Antibody substitutions against a bacterial nucleotidyl transferase domain protein

The target is a bacterial polymerase nucleotidyl transferase domain-containing protein: MIQFDRMRLADICRRHDVARVRIFGSASRGEAGPDSDIDLLVDFAAPKGFFEVIRLEDELEAFFGRPVDVVTEPGLSPYLREPILTSASVIFDAAA

The starting antibody Fv is: VH: EVQLQESGPSLVKPSQTLSLTCSVTGDSRRRGAWSWIRKFPGNKLEYMGYIDNKDNTFYHPSLKSRISITRDTSKNQHYLQLSSVTTEDTATYYCANSNLKYWGEGTLVTVSA VL: DIVLTQSPATLSVTPGDSVSLSCRASQSVGDNLHWYQQKSHESPRLLIKYASTRLSGIPSRFSGSGSGTDFTLSINSVETEDFGMYFCQQRSRDYATFGGGTKLEIK

Co-folded model of the target and the binder:
């Protein structure tokens, strides 16, 4: 699992109406290199448009210092949905 | 870093379909979304729409009945089709990445009666 | 439909002058306002994102300010390489709009 400041992540997430962030892919499995993309599955508390998601992605890239790919659950391929959901690890939860 | 290059015909006749290709090289080409923008004579820029990595599209309402944006990830390409063109579609066409930081060089398309 | 109005349409200056370019939105866009430079025969270049955040590699003489409906791009001590067109852009949900541009030209 990559290291990061959880309080700063929470601040970013609250400003973007994020309910939960899960990490998946190579970064979640400890297989990521120093320049690998970070794959994040984001649940929003309110509907978001394309450029609103891009803004969160930009802020998270600055925060992690690495490329970030933000994905939402409706945006997942039906064929990849269950594998991703079962392997993803929660890194932020507004209800916690 | 990502690099984008538009290609396609520079001259199209009215009522035909304008078809352009954006070729992407460099960074993470398979993940992301891609936009098309055009610049009219007189320096007016118009955002045309996007395609994301799940093939969801958005099209500017004024173009919605005439525009199609598609992609082929195996070729690192995405495509613009604009049907039923008129001389008012004469413009320089650009492709760009999702946060509109990286733009192609642009290709001038003239629609000539 | 958000309209961005840029003023002045043309700004004639001598290198070394400091200038301010205005962009006014027809309704609040918060800080979701961005500035581009476009020189002849070149693609637009993103200078400032989210009203005031300068992109890496952009000279510090460029700065952005404003929020809501009134935004300014400032160029402190204009260089000869700065002449060209400047566009503001807003983004909402699934689309973006651009202002009509300001031409910065040599006096």
């Amino acid at each position: 699992m990559i290291q990061f400041d959880r309080m700063r992540l929470a601040d970013i997430c609250r400003r973007h109406d994020v309910a939960r962030v899960r990490i998946f892919g190579s970064a979640s499995r400890g297989e990521a290199g120093p320049d690998s993309d970070i794959d994040l599955l984001v649940d929003f508390a309110a509907p978001k448009g394309f450029f609103e998601v891009i803004r969160l992605e930009d802020e998270l890239e600055a925060f992690f210092g690495r490329p970030v790919d933000v994905v939402t659950e409706p945006g997942l391929s039906p064929y990849l949905r269950e594998p991703i959901l079962t392997s993803a690890s929660v890194i932020f939860d507004a209800a916690a | 870093e990502v690099q984008l290059q538009e290609s396609g015909p520079s001259l199209v006749k009215p009522s035909q379909t304008l078809s352009l290709t954006c070729s992407v090289t460099g960074d993470s080409r398979r993940r992301g979304a891609w936009s098309w923008i055009r610049k009219f004579p007189g320096n007016k820029l118009e955002y045309m729409g996007y395609i994301d990595n799940k093939d969801n599209t958005f099209y500017h309402p004024s173009l919605k009945s005439r525009i199609s944006i598609t992609r082929d990830t195996s070729k690192n390409q995405h495509y613009l089709q604009l049907s039923s063109v008129t001389t008012e579609d004469t413009a320089t066409y650009y492709c760009a990445n999702s946060n509109l930081k990286y733009w192609g060089e642009g290709t001038l398309v003239t629609v000539s009666a | 439909d958000i309209v961005l109005t840029q003023s002045p349409a043309t700004l004639s200056v001598t290198p070394g002058d400091s200038v301010s370019l205005s962009c006014r939105a027809s309704q609040s866009v918060g800080d979701n306002l961005h500035w581009y430079q476009q020189k002849s025969h070149e693609s637009p270049r993103l200078l400032i994102k989210y009203a005031s955040t300068r992109l890496s590699g952009i000279p510090s003489r460029f700065s952005g300010s404003g929020s809501g409906t009134d935004f300014t791009l400032s160029i402190n001590s204009v260089e000869t390489e700065d002449f060209g067109m400047y566009f503001c852009q807003q983004r909402s949900r699934d689309y973006a709009t651009f202002g009509g541009g300001t031409k910065l030209e040599i006096k």

HC and LC mark the antibody's heavy and light chains, each numbered sequentially; residues without either label belong to the target. The site spans a helix carrying Phe50, Phe51, Arg55 and Asp58, strands including Asp69 and Val71, and nearby loops. All structures and outcomes here are computed, and none has been checked by experiment.

1. Q: HC Arg31 in CDR-H1 has no steady contact, LC Asp31 forms a salt bridge with Arg55, and LC Arg93 pairs with Glu52 while bonding backbone to backbone with Phe50 and Phe51. What follows if they become Tyr, Thr and Ala, respectively? A: The modelled interaction is about unchanged, so the starting design stays. HC Tyr31 packs on Asp69 and Val71, LC Thr31 hydrogen-bonds to Arg55, and LC Ala93 keeps the backbone bonds. New packing may offset the lost charge pairs.

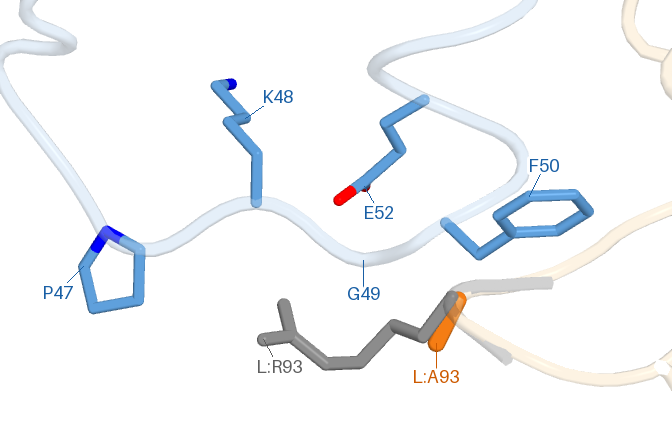
LC Arg93 to Ala near Gly49, Phe50 and Glu52, with the old side chain gray, the new one orange and target residues blue. Dashes in these pictures mark polar contacts in a single prediction; only those that persist from model to model count as bonds in the text.

2. Q: HC Asn99 in CDR-H3 hydrogen-bonds to Asp58, and LC Tyr95 grazes Phe51. How do HC Asn99 to Glu and LC Tyr95 to Pro fare? A: They bring a large predicted loss, and the antibody shifts. HC Glu99 lies near Glu57 and Glu61, where like charges probably repel, while LC Pro95 makes no lasting contact.

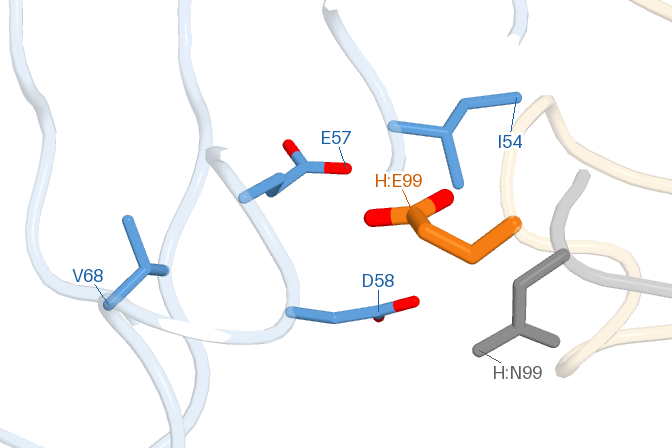
HC Asn99 to Glu beside Ile54, Glu57 and Asp58.

3. Q: LC Tyr50 in CDR-L2 rests on Arg55 and hydrogen-bonds to Asp58. What if it becomes Asn, and the unengaged HC Arg31 becomes Pro? A: The modelled interaction gets much weaker. The pose changes, HC Pro31 finds no partner, and HC Asn99 loses Asp58. LC Asn50 only brushes Arg55, probably being too short to replace the ring and its hydroxyl.

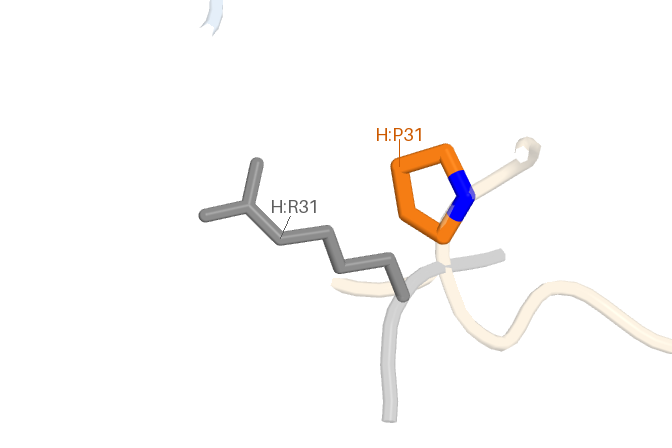
HC Arg31 to Pro, with the old binder laid onto the new pose and no target residue close enough to draw.

4. Q: In CDR-H3, HC Asn99 bonds to Asp58 and HC Leu100 packs on Phe51. What do HC Asn99 to Thr and HC Leu100 to Met do? A: Predicted stability holds level, and the pair is not kept. HC Met100 preserves the hydrophobic contact, while HC Thr99 barely reaches Ile54 and Asp58, suggesting that the hydrogen bond is dispensable here.

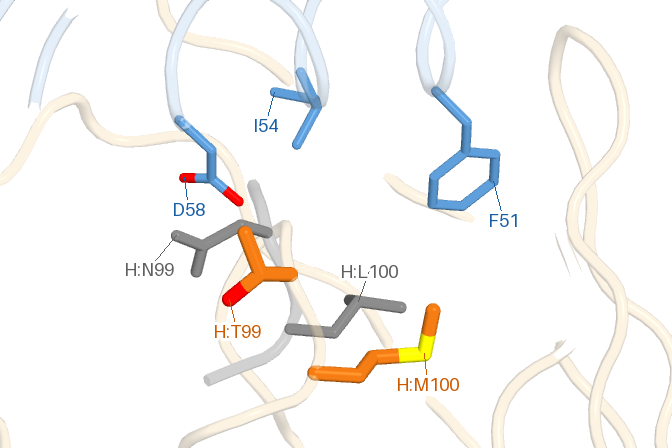
HC Asn99 to Thr and HC Leu100 to Met near Phe51, Ile54 and Asp58.

5. Q: In CDR-L3, LC Arg91 packs on Phe51, and LC Arg93 holds Gly49 through Glu52. What about LC Arg91 to Leu with LC Arg93 to Phe? A: This is predicted to destabilize the complex greatly. LC Leu91 still meets Phe51, but HC Leu100 no longer does, and LC Phe93 keeps only the backbone bond to Phe51. Since Ala at LC 93 was tolerated, a disturbed fit seems likelier than the missing Glu52 salt bridge alone.

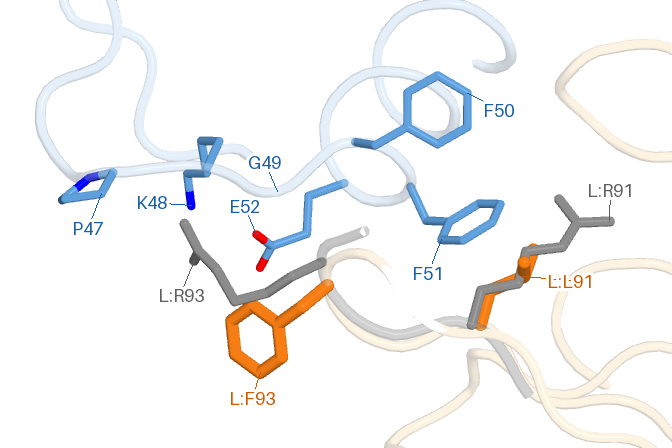
LC Arg91 to Leu and LC Arg93 to Phe around Phe50, Phe51 and Glu52.

6. Q: HC Arg31 lacks a steady partner, whereas LC Arg93 contacts Gly49 through Glu52. What comes of HC Arg31 to Phe with LC Arg93 to Lys? A: The result is a predicted gain, making this the best design so far. HC Phe31 packs on Phe24, Asp69, Val71 and Leu76, and HC Arg29 gains salt bridges to Glu61 and Asp69. LC Lys93 keeps the backbone bonds but not the Glu52 pairing. Covering a largely hydrophobic patch probably helps, though HC Tyr31 gave no net gain alongside different substitutions.

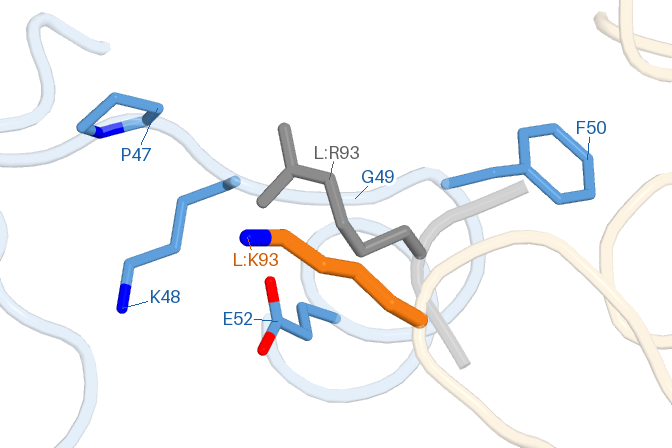
LC Arg93 to Lys beside Gly49, Phe50 and Glu52.

7. Q: HC Ser98 now packs on Phe50 and Ile54, and HC Asn99 lightly touches Ile54 and Asp58. How does the complex respond to HC Ser98 to Phe and HC Asn99 to Gln? A: The modelled interaction weakens sharply. HC Phe98 adds contacts with Val53 and Glu57, and HC Gln99 bonds to Glu57. However, HC Arg29 loses Glu57 and Glu61, and HC Ser28 loses Asp37, so the added bulk may displace CDR-H1.

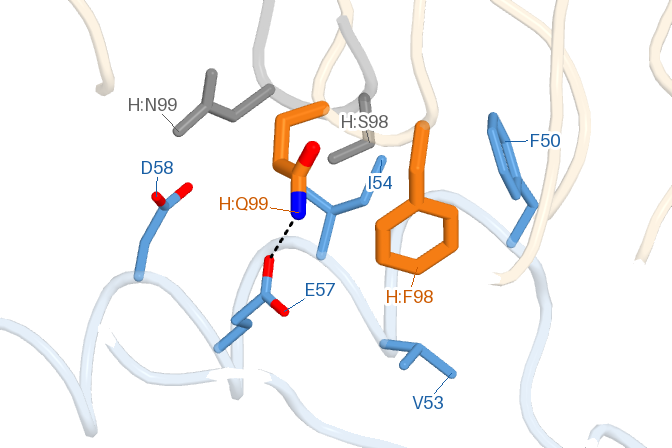
HC Ser98 to Phe and HC Asn99 to Gln along Phe50, Val53, Ile54, Glu57 and Asp58.

8. Q: HC Ser28 hydrogen-bonds to Asp37, HC Ala33 packs on Phe50, and framework residue LC Lys49 skims Asp58. What if they become Ala, Val and Ser, respectively? A: A large predicted loss follows. HC Val33 still meets Phe50, but the other two make no steady contact. HC Arg29 loses salt bridges and HC Phe31 leaves Leu76, suggesting that the missing hydroxyl or the bulkier valine unsettles CDR-H1.

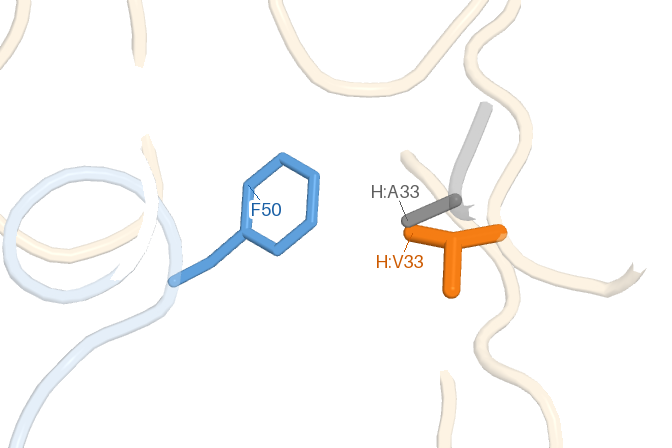
HC Ala33 to Val against Phe50.

9. Q: HC Ser28 bonds to Asp37, LC Tyr95 grazes Phe51, and LC Ala96 packs on that ring. What happens when they become Asp, Ala and Pro, in that order? A: The modelled interaction gets far weaker as the antibody moves. LC Pro96 stays on Phe51 and LC Ala95 loses touch. HC Asp28 barely meets Asp39, and HC Arg29 trades Glu57 and Glu61 for Asp37. A carboxylate probably suits this acidic area poorly.

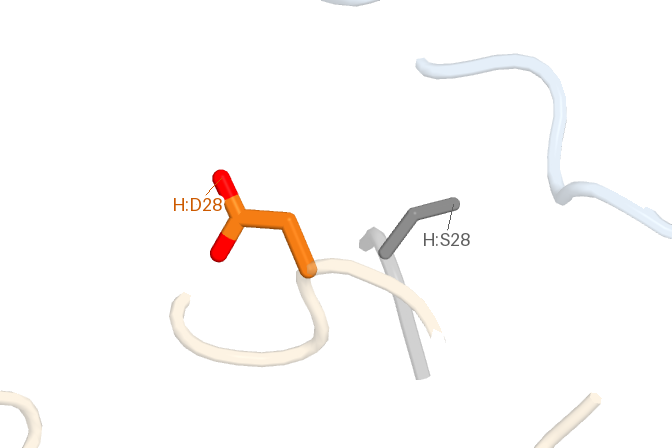
HC Ser28 to Asp, with the old binder overlaid on the new pose and no target residue near enough to show.

10. Q: HC Ser35 just reaches Phe50, while LC Tyr50 lies on Arg55 and bonds to Asp58. What is the effect of HC Ser35 to Gln and LC Tyr50 to Ile? A: They are predicted to destabilize the complex severely. HC Gln35 packs on Phe50, but the pose shifts and CDR-H1 loses Asp37, Glu57 and Glu61. LC Ile50 packs only on Asp58 and has no hydroxyl to offer, a plausible contributor.

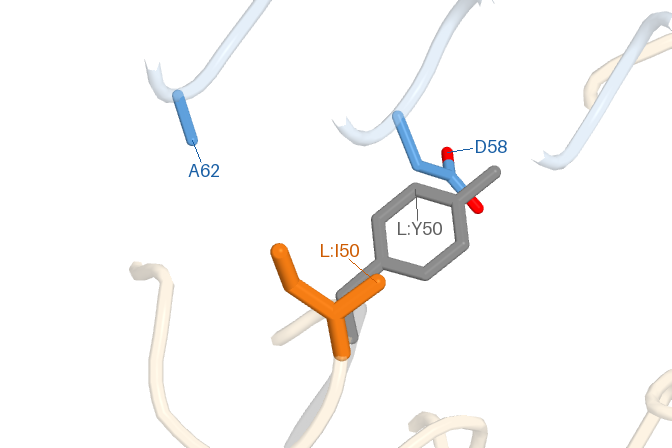
LC Tyr50 to Ile near Asp58 and Ala62, with the old binder laid onto the new pose.

11. Q: HC Arg30 brushes Asp69, HC Asp52 packs on Phe50, and LC Arg91 packs on Phe51. How do Lys, Leu and Asp fare in those respective places? A: There is a predicted loss. HC Lys30 gains a backbone bond to Asp69 and LC Asp91 still meets Phe51, but HC Leu52 has no steady contact. HC Ser98 and HC Leu100 lose Phe50 and Phe51, respectively, so looser packing there may be the cost.

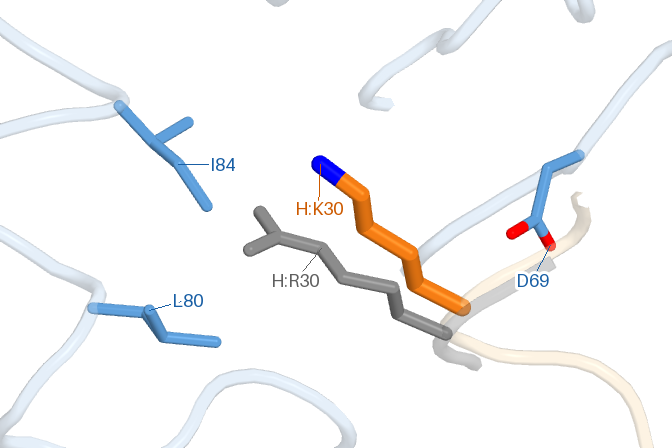
HC Arg30 to Lys near Asp69, Leu80 and Ile84.

12. Q: HC Arg30 lightly contacts Asp69, as HC Asn99 does Ile54 and Asp58. What results from HC Arg30 to Asn and HC Asn99 to Leu? A: The modelled interaction becomes much weaker. HC Leu99 packs on Ile54 and Asp58, but HC Asn30 is unengaged, and CDR-H1 again loses Asp37, Glu57 and Glu61. Those polar contacts may outweigh the extra packing.

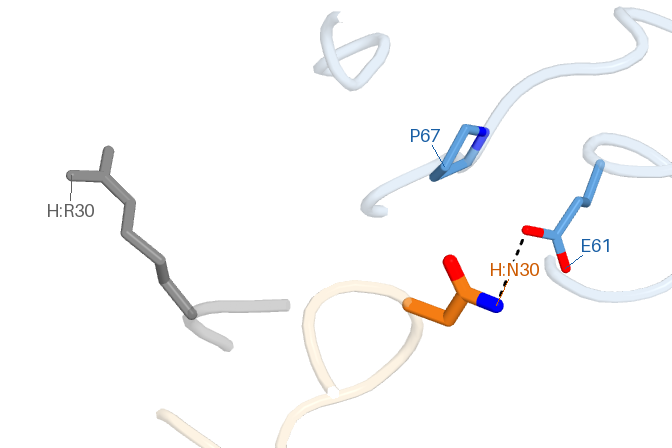
HC Arg30 to Asn near Glu61 and Pro67, with the old binder overlaid on the new pose.

13. Q: HC Arg29 forms salt bridges with Glu57, Glu61 and Asp69, while HC Tyr50 and HC Asp52 pack on Phe50. What if these three become Trp, Leu and Ser, respectively? A: The predicted loss is large. Both CDR-H2 replacements still contact Phe50, but HC Trp29 holds nothing steadily and HC Ser28 loses Asp37. A neutral ring probably cannot replace a positive charge among these carboxylates.

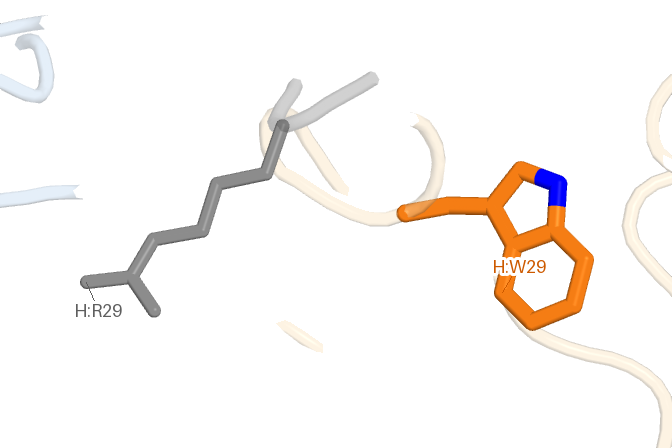
HC Arg29 to Trp, with the old binder laid onto the new pose and no target residue within drawing range.

14. Q: HC Asn53 in CDR-H2 skims Val70, Val71 and Gly75, HC Leu100 packs on Phe51, and LC Asp94 bonds to the Phe50 backbone. What follows if they become Tyr, Met and Asn, in that order? A: The modelled interaction gets stronger, and this becomes the best design so far. HC Tyr53 packs on Val71 and Leu76 and bonds to the Thr72 backbone, while HC Lys54 gains hydrogen bonds to Thr72 and the Pro74 backbone. HC Met100 and LC Asn94 preserve their predecessors' contacts. The tyrosine is therefore the likeliest contributor, although it is not tested alone.

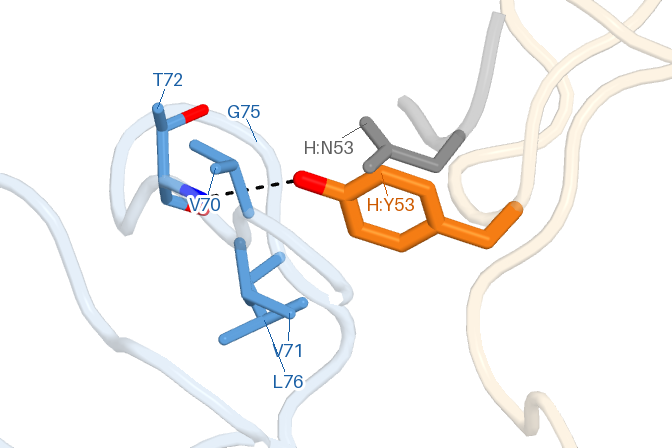
HC Asn53 to Tyr beside Val71, Thr72 and Leu76.

15. Q: HC Tyr50 packs on Phe50, LC Tyr50 engages Arg55 and Asp58, and LC Lys93 bonds to the Phe50 and Phe51 backbone. How do Asn, Leu and Arg fare in those respective places? A: They are predicted to destabilize the complex greatly. The pose shifts, with HC Asn50 still on Phe50, LC Leu50 packing only on Asp58, and LC Arg93 disengaged. Arginine made those backbone bonds in the starting design, so losing the tyrosines is the more plausible cause.

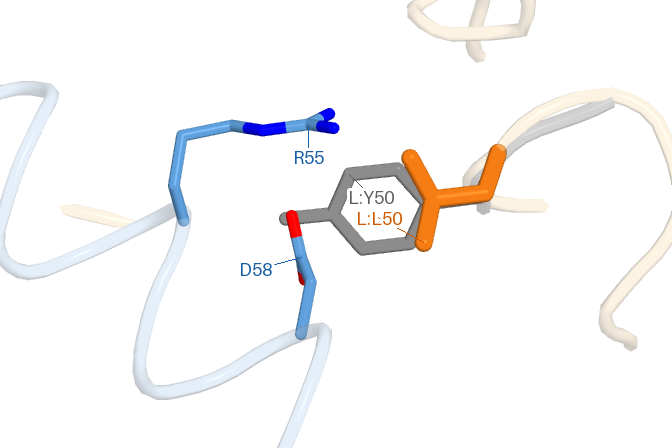
LC Tyr50 to Leu near Arg55 and Asp58, with the old binder overlaid on the new pose.

The best design overall is candidate 14, a large predicted gain over the start, with a confidently modelled interface. It carries HC Arg31 to Phe, HC Asn53 to Tyr, HC Leu100 to Met, LC Arg93 to Lys and LC Asp94 to Asn: VH: EVQLQESGPSLVKPSQTLSLTCSVTGDSRRFGAWSWIRKFPGNKLEYMGYIDYKDNTFYHPSLKSRISITRDTSKNQHYLQLSSVTTEDTATYYCANSNMKYWGEGTLVTVSA VL: DIVLTQSPATLSVTPGDSVSLSCRASQSVGDNLHWYQQKSHESPRLLIKYASTRLSGIPSRFSGSGSGTDFTLSINSVETEDFGMYFCQQRSKNYATFGGGTKLEIK

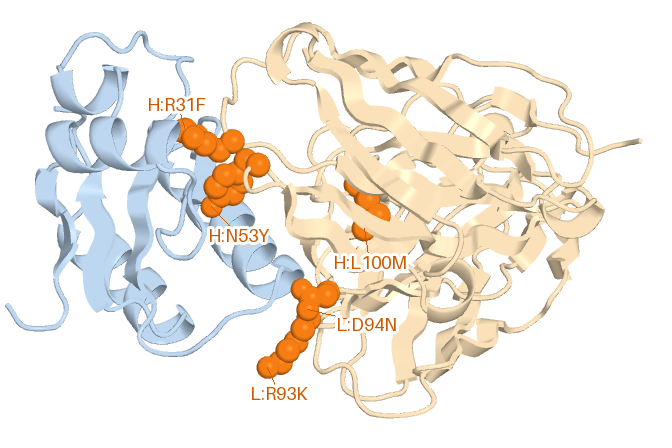
The whole final complex, with the target pale blue, the binder pale orange and side chains that differ from the start as orange spheres.

The predictions favor aromatic rings on the target's hydrophobic surface: Phe at HC 31 against Phe24, Val71, Leu80 and Ile84, and Tyr at HC 53 against Val71 and Leu76. The acidic residues suit Arg at HC 29, facing Glu57 and Glu61, and Ser at HC 28, facing Asp37. Arg55 and Asp58 favor Tyr at LC 50. Around Phe50 and Phe51, the models favor retaining HC Ala33, HC Tyr50, LC Arg91, Leu or Met at HC 100, and the backbone bonds from LC 93.

They disfavor acidic side chains at HC 28 or HC 99, and extra bulk at HC 98 or HC 99 that comes at the expense of CDR-H1 contacts. Because every candidate combines substitutions, these position-by-position preferences remain inferences.